Binder variants against a thiamine pyrophosphate enzyme domain

The surface covered by this binder was a largely nonpolar patch built mainly from helices, with strands and loops alongside and some polar side chains among them. It belonged to the target, a thiamine pyrophosphate enzyme N-terminal TPP-binding domain-containing protein.

Target sequence: MLPESSLAAGPGTEVAETLLKAFVSRGHSHFTGVPCSLLKGFFRLLEDPECPAAYIPAPREDSALGVASGLAVAGARPVVLMQNSGLGYSLNVLTSFNLIYDVHLPIVVSWRGHDGKDAVEHDVIGRELTRLLDVFGLPWTVLDNEHPEDSVEAFLKQYDAGRNTAVLIVREGI

Starting minibinder, 76 residues: GEEERREREEAAREAREVFDELLRLADEIGDAEDREFVRDMADGMLVVVVALEPETARLAMAGVEKLFKLQIEARR

This is the structural model for those sequences.
């Protein structure tokens, strides 16, 4: 159970708590990645000492994915967290390890720049994110912040059935 | 306490020894760009692993070693 005193009230915090509970309930108890602003509340939950999940901070997204891939091979169920620009850093790992050797895991990706109203350095990756995922055959789902329980459960059900690395896209801050 | 600190140090040493061996094996990769990729990945992953709780570090290292050896073999 998540520690109540570490959670601030608000829609983003509630969504982050829902997401964490859903992952943990399906055995995803190792989270690694690089913090980003759209996932700030989620990282706060992971950083709480009372968090039931293990948080593994990483200096770069490709290192996070590499360690997570090792955890997956060893029988754990890790989750990788990154900003959408981190997919660029991760392409060699994705294409050389995960897709080749069927080492699949969920990746939670924040979608900076999707509507062109973010910092300008996010315009290109924000516009092209889903096309990039499609090119590499990575299935994706956009988290519905208004119906987070149904959204994340559908994602995880498809992930468990699909036998591929899959991306949950977070468009609104959590 | 002091026992937890010693366990962390031991897990970190074990991880470094595994990565040192993997880097030596990576030197057998003939293509320079592939060799650099494998070395860069190993360096980045080591930074993460040495900071982990011992139980998590051992779990990660078991899988990382297997995955890394597949990468080295695929690039030989």
């Amino acid at each position: 159970m998540l520690p109540e005193s570490s959670l601030a009230a608000g829609p983003g915090t509630e969504v982050a708590e829902t997401l964490l509970k859903a992952f943990v309930s399906r055995g995803h108890s190792h989270f690694t990645g690089v913090p980003c602003s759209l996932l700030k509340g989620f990282f706060r939950l992971l950083e709480d000492p009372e968090c039931p999940a293990a948080y593994i901070p990483a200096p770069r997204e490709d290192s996070a994915l590499g360690v997570a891939s090792g955890l997956a091979v060893a029988g754990a169920r890790p989750v990788v967290l990154m900003q959408n620009s981190g997919l660029g850093y991760s392409l060699n790992v994705l294409t050389s390890f995960n897709l080749i050797y069927d080492v699949h895991l969920p990746i939670v990706v924040s979608w900076r720049g999707h509507d062109g109203k973010d910092a300008v350095e996010h315009d290109v990756i924000g516009r092209e994110l889903t096309r990039l995922l499609d090119v590499f055959g990575l299935p994706w789902t956009v988290l519905d912040n208004e119906h987070p329980e149904d959204s994340v459960e559908a994602f995880l059900k498809q992930y468990d059935a699909g036998r591929n690395t899959a991306v949950l896209i977070v468009r609104e801050g959590i | 306490g002091e026992e937890e600190r010693r366990e962390r140090e031991e897990a970190a040493r074990e991880a470094r020894e595994v990565f040192d061996e993997l880097l030596r094996l990576a030197d057998e990769i003939g293509d320079a760009e592939d060799r650099e990729f494998v070395r860069d990945m190993a360096d980045g992953m080591l930074v993460v692993v040495v900071a982990l709780e011992p139980e998590t570090a051992r779990l990660a290292m078991a899988g990382v070693e297997k995955l890394f050896k597949l990468q080295i073999e695929a690039r030989r």

All structures and effects on binding described here were computed, and none was measured in an experiment.

At the start, the binder's second helix laid Phe37, Met41, Met45 and Val48 against the target, and Leu52 in the following loop met target Ile56. Its third helix covered target Ser69, Leu71, Val73, Ala74, Ser96, Phe97 and Tyr101. Each step mutated the best design so far, the incumbent, and was compared with it.

1. Met45 to Ala with Leu59 to Phe made the design far less likely to bind, by the model. Met45 had rested on target Gly66 and Val67, and Leu59 on target Leu71 and Ala74. The variant could not be placed reliably. Alanine may have left a hollow, or phenylalanine may have crowded its neighbours, but the pair could not separate these effects.

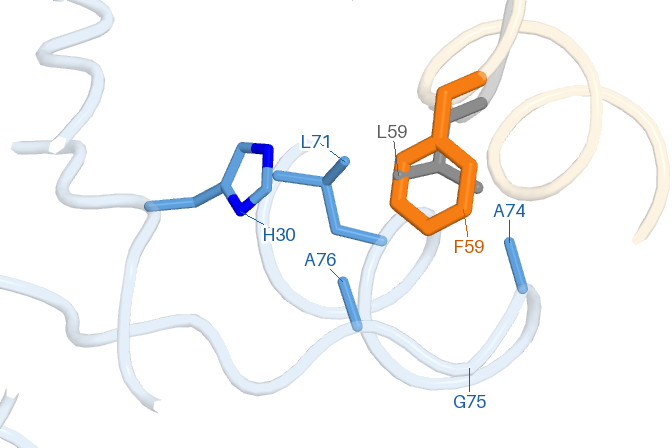
Binder Leu59 to Phe near target Leu71 and Ala74, with the old side chain gray, the new one orange and target residues blue. Here and below, any dashes link polar atoms that lie close in one sampled model; the discussion ignores those that don't recur across predictions.

2. Val64 to Leu made the modelled interaction much stronger, and this variant became the incumbent. From the third helix, valine had only grazed target Gly66 and Gly70, whereas leucine packed against target Val67 and Gly70. Its extra reach probably filled the space that glycine leaves on a helix surface. Binder Leu67 also gained target Tyr101, while binder Leu59 lost target Leu71.

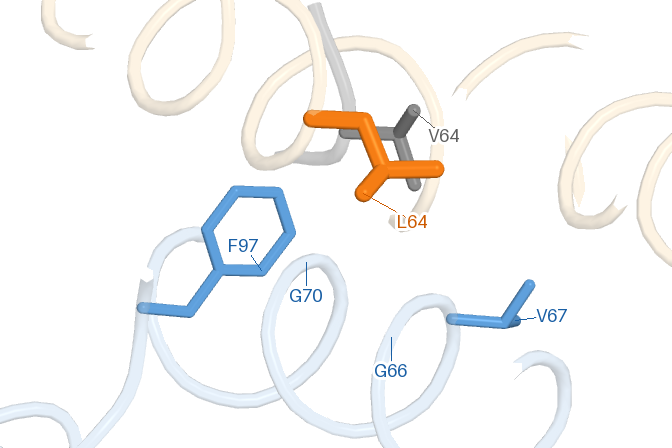
Binder Val64 to Leu beside target Gly66, Val67, Gly70 and Phe97.

3. With Val48 to Asn and Leu70 to Met, the modelled interaction became much weaker. Asn48 formed a hydrogen bond to target Ser63 but gave up valine's packing on target Ala58 and Val67, and binder Met45 and Leu64 also lost that Val67. Met70 kept leucine's contacts with target Tyr101, so suspicion fell on the polar residue at 48, though it was not tested alone.

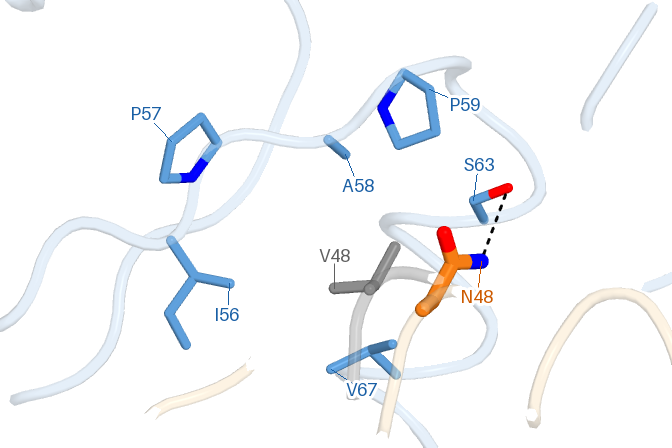
Binder Val48 to Asn among target Ala58, Ser63 and Val67.

4. Leu67 to Arg left the design much less likely to bind in the model. This third-helix leucine had lain against target Ser69, Val73, Phe97 and Tyr101, and no dependable complex emerged with arginine. Burying a charge among mostly nonpolar neighbours was the likely cost.

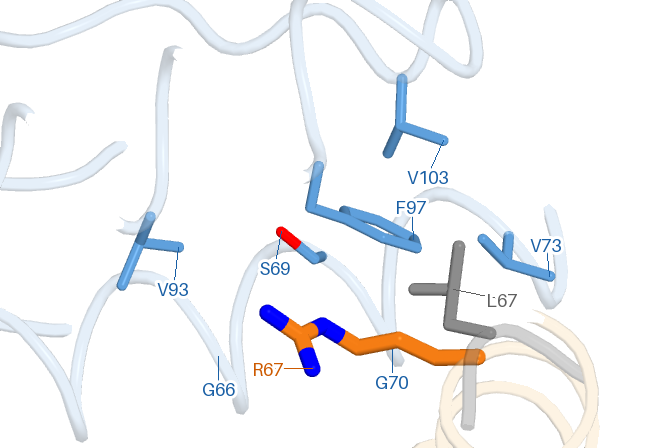
Binder Leu67 to Arg with target Ser69, Val73 and Phe97.

5. Val47 to Glu strengthened the modelled interaction and was carried forward. Both side chains, on the second helix, merely brushed target Pro59, so the contacts did not explain the gain. Glutamate may simply have suited a position on the rim of the interface.

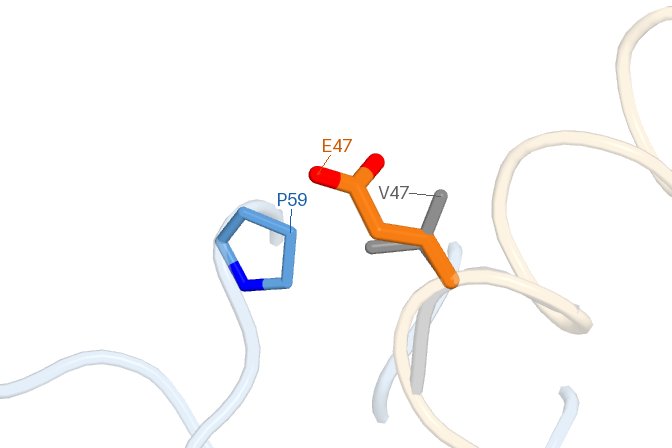
Binder Val47 to Glu next to target Pro59.

6. Met41 to Gln together with Leu64 to Ile weakened the modelled interaction. Gln41 lost methionine's packing on target Phe97 and scarcely reached target Val93, while Ile64, branched closer to the backbone, kept target Val67 but lost Gly70. Binder Asp40 gained a salt bridge to target Arg60 but also approached the like charge of target Asp62, and hydrogen bonds to target Ser63 and Ser96 disappeared. Either mutation could have been responsible.

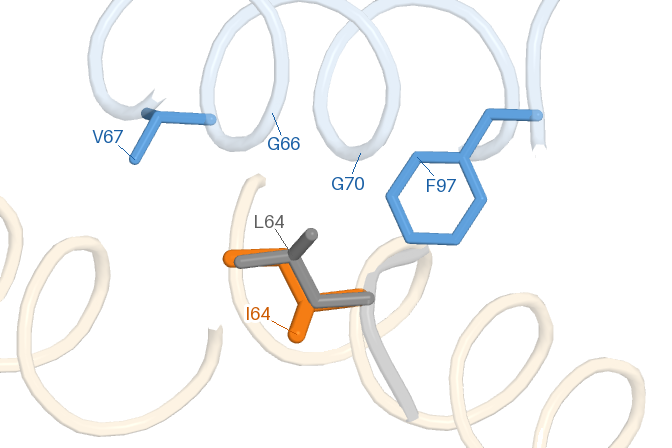
Binder Leu64 to Ile facing target Val67 and Gly70.

7. After Leu59 to His and Phe68 to Asn, the model found binding far less likely. These third-helix residues had covered target Ala74 and Phe97, respectively. The variant had no trustworthy placement, so the loss of two nonpolar contacts was a plausible cause, with neither mutation singled out.

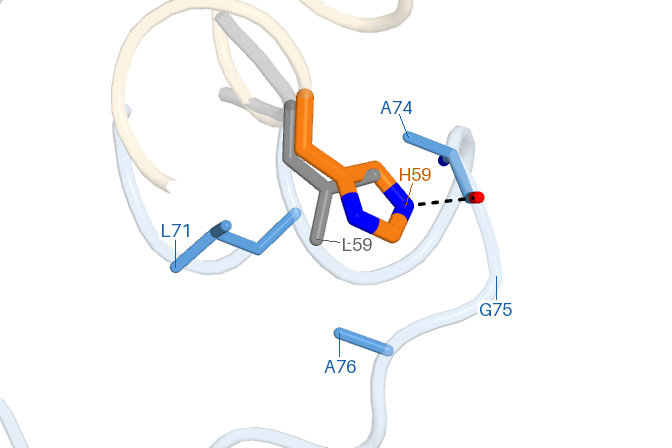
Binder Leu59 to His near target Leu71 and Ala74.

8. Phe68 to Met gave a weaker modelled interaction. Methionine still touched target Phe97, so the contacts alone offered no explanation. A rigid aromatic ring may have matched the target's ring better than a flexible chain did.

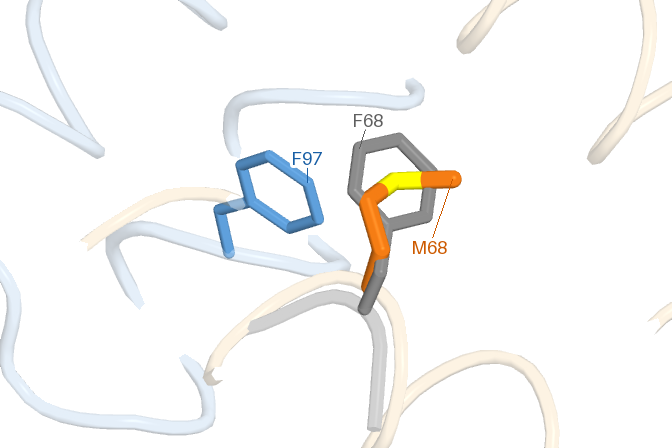
Binder Phe68 to Met beside target Phe97.

9. Leu64 to Lys sharply weakened the modelled interaction. Leucine had fitted against target Val67 and Gly70, and with lysine the binder found no convincing position. That patch presumably offered nothing to compensate a buried positive charge.

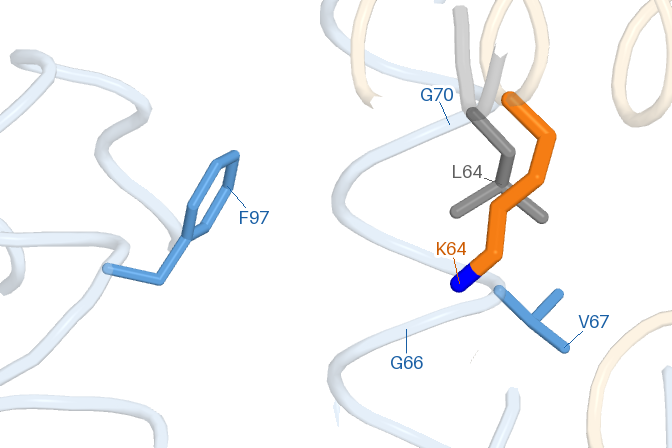
Binder Leu64 to Lys with target Gly66, Val67 and Gly70.

10. Gly63 to Ile made binding much less likely, according to the model. The glycine, in the third helix, had been in glancing contact with target Gly70, Val73 and Ala74. No reliable arrangement was predicted for the variant, which suggested that the helices ran too close here for a branched side chain.

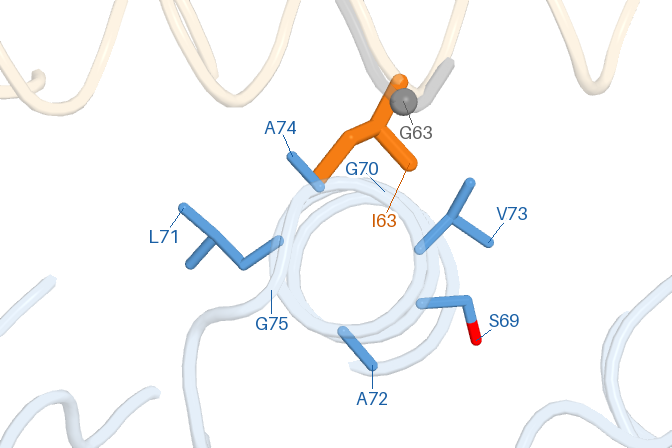
Binder Gly63 to Ile, laid onto the earlier design's pose, near target Gly70, Val73 and Ala74.

11. With Leu67 to Lys, the modelled interaction was far weaker than the incumbent's. Lysine retained target Ser69 and Phe97 but lost Val73 and Tyr101. Binder Met41 and Met45 also came off target Phe97, and binder Gly44 lost its backbone hydrogen bond to target Ser63. As with arginine, a charge seemed to suit this site poorly.

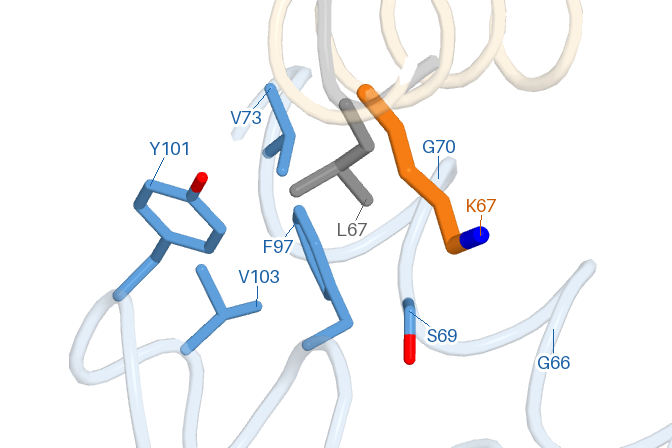
Binder Leu67 to Lys among target Ser69, Val73, Phe97 and Tyr101.

12. Phe37 to Gln with Leu52 to Ala made the design more likely to bind, by the model, and both mutations passed into the incumbent. Gln37 kept the packing on target Asn92 and added a hydrogen bond, a natural pairing of two amides, while Ala52 still reached target Ile56. Binder Met45, Val48 and Val49 gained target Val93, Ser63 and Val67, respectively, although binder Met41 lost target Phe97 and binder Leu67 lost target Tyr101. Neither mutation could be credited separately.

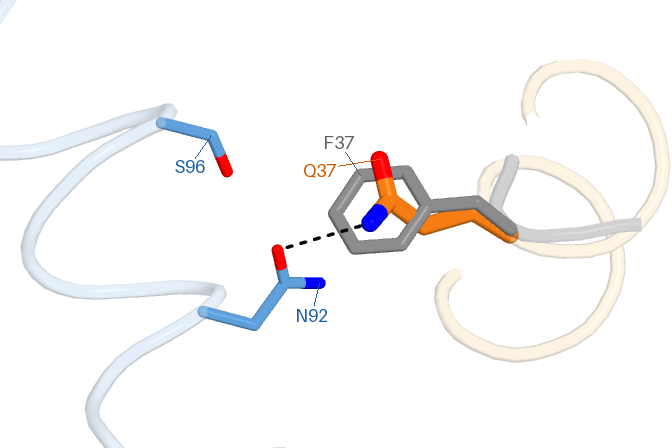
Binder Phe37 to Gln beside target Asn92 and Ser96.

13. Val48 to Phe and Ala74 to Thr together weakened the modelled interaction. The ring kept valine's partners and added target Ile56, Pro59 and Ala64, while binder residue 74 stayed at the fringe of target Tyr101. Binder Gln71 gained a hydrogen bond to that tyrosine and binder Met41 regained target Phe97, but binder Met45 lost target Val93. The broader contacts did not account for the result; the ring may have fitted only with strain.

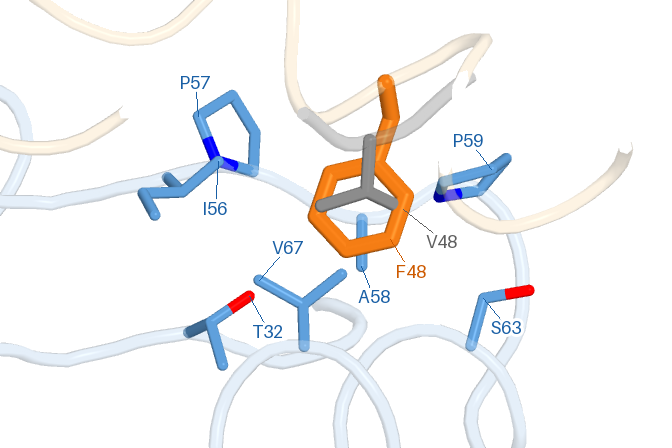
Binder Val48 to Phe among target Ile56, Ala58, Pro59, Ser63 and Val67.

14. Gly63 to Thr left the design far less likely to bind, by the model. Threonine made a hydrogen bond to the backbone of target Gly70 and packed against target Val73 and Ala74. On the second helix, binder Met41 found new contacts, but binder Gly44 lost its bond to target Ser63 and binder Met45 lost target Val93 and Phe97. As with isoleucine, added bulk probably disturbed how the binder sat.

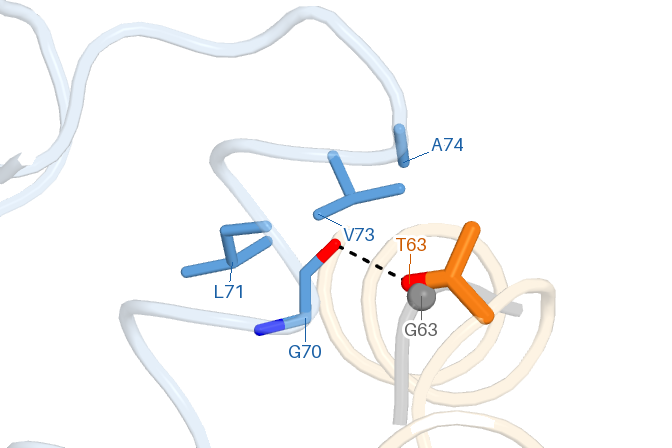
Binder Gly63 to Thr against target Gly70, Val73 and Ala74.

15. Leu64 to Gln with Phe68 to Asn produced a much weaker modelled interaction. Gln64 only skimmed target Gly66 and Gly70, giving up Val67, and Asn68 held no stable contact where phenylalanine had met target Phe97. Second-helix contacts shifted much as in the previous step. The amides seemed poor substitutes for nonpolar packing, though their separate costs were unknown.

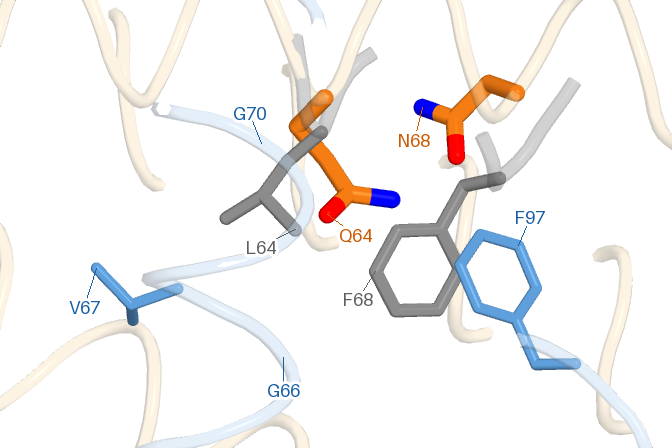
Binder Leu64 to Gln and Phe68 to Asn with target Gly66, Val67, Gly70 and Phe97.

The best design was the incumbent from step 12, carrying Phe37 to Gln, Val47 to Glu, Leu52 to Ala and Val64 to Leu. Its interface was predicted with confidence, and by the model it was far more likely to bind than the start.

Final sequence: GEEERREREEAAREAREVFDELLRLADEIGDAEDREQVRDMADGMLEVVVAAEPETARLAMAGLEKLFKLQIEARR

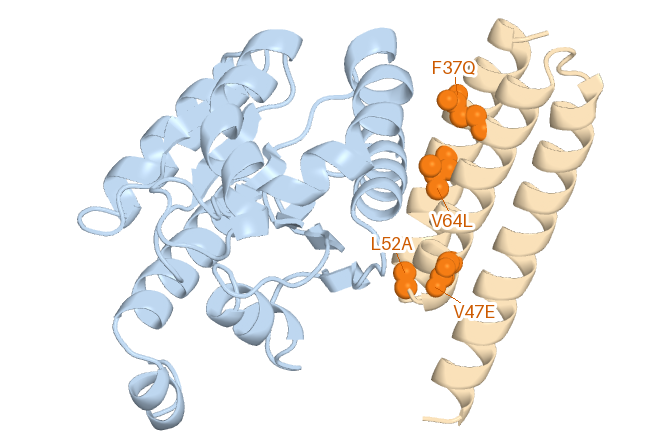
The whole final complex, with the target pale blue, the binder pale orange and side chains that differ from the start as orange spheres.

The predictions favored a nonpolar core in which binder Met45, Val48, Leu64, Leu67 and Phe68 covered the target helix from Gly66 to Val73 and the nearby Phe97. Single mutations gave the clearest support to leucine at binder positions 64 and 67, phenylalanine at 68, glycine at 63 and glutamate at the peripheral 47. Paired mutations suggested, less firmly, a modest nonpolar side chain at 48, leucine at 59 and no need for more than alanine at 52. Around that core, binder Gln37, the Gly44 backbone and Gln71 supplied hydrogen bonds to target Asn92, Ser63 and the Ser96 backbone, respectively. The predictions disfavored positive charges or amides in the core and added bulk at binder position 63, even when the new side chain gained a hydrogen bond.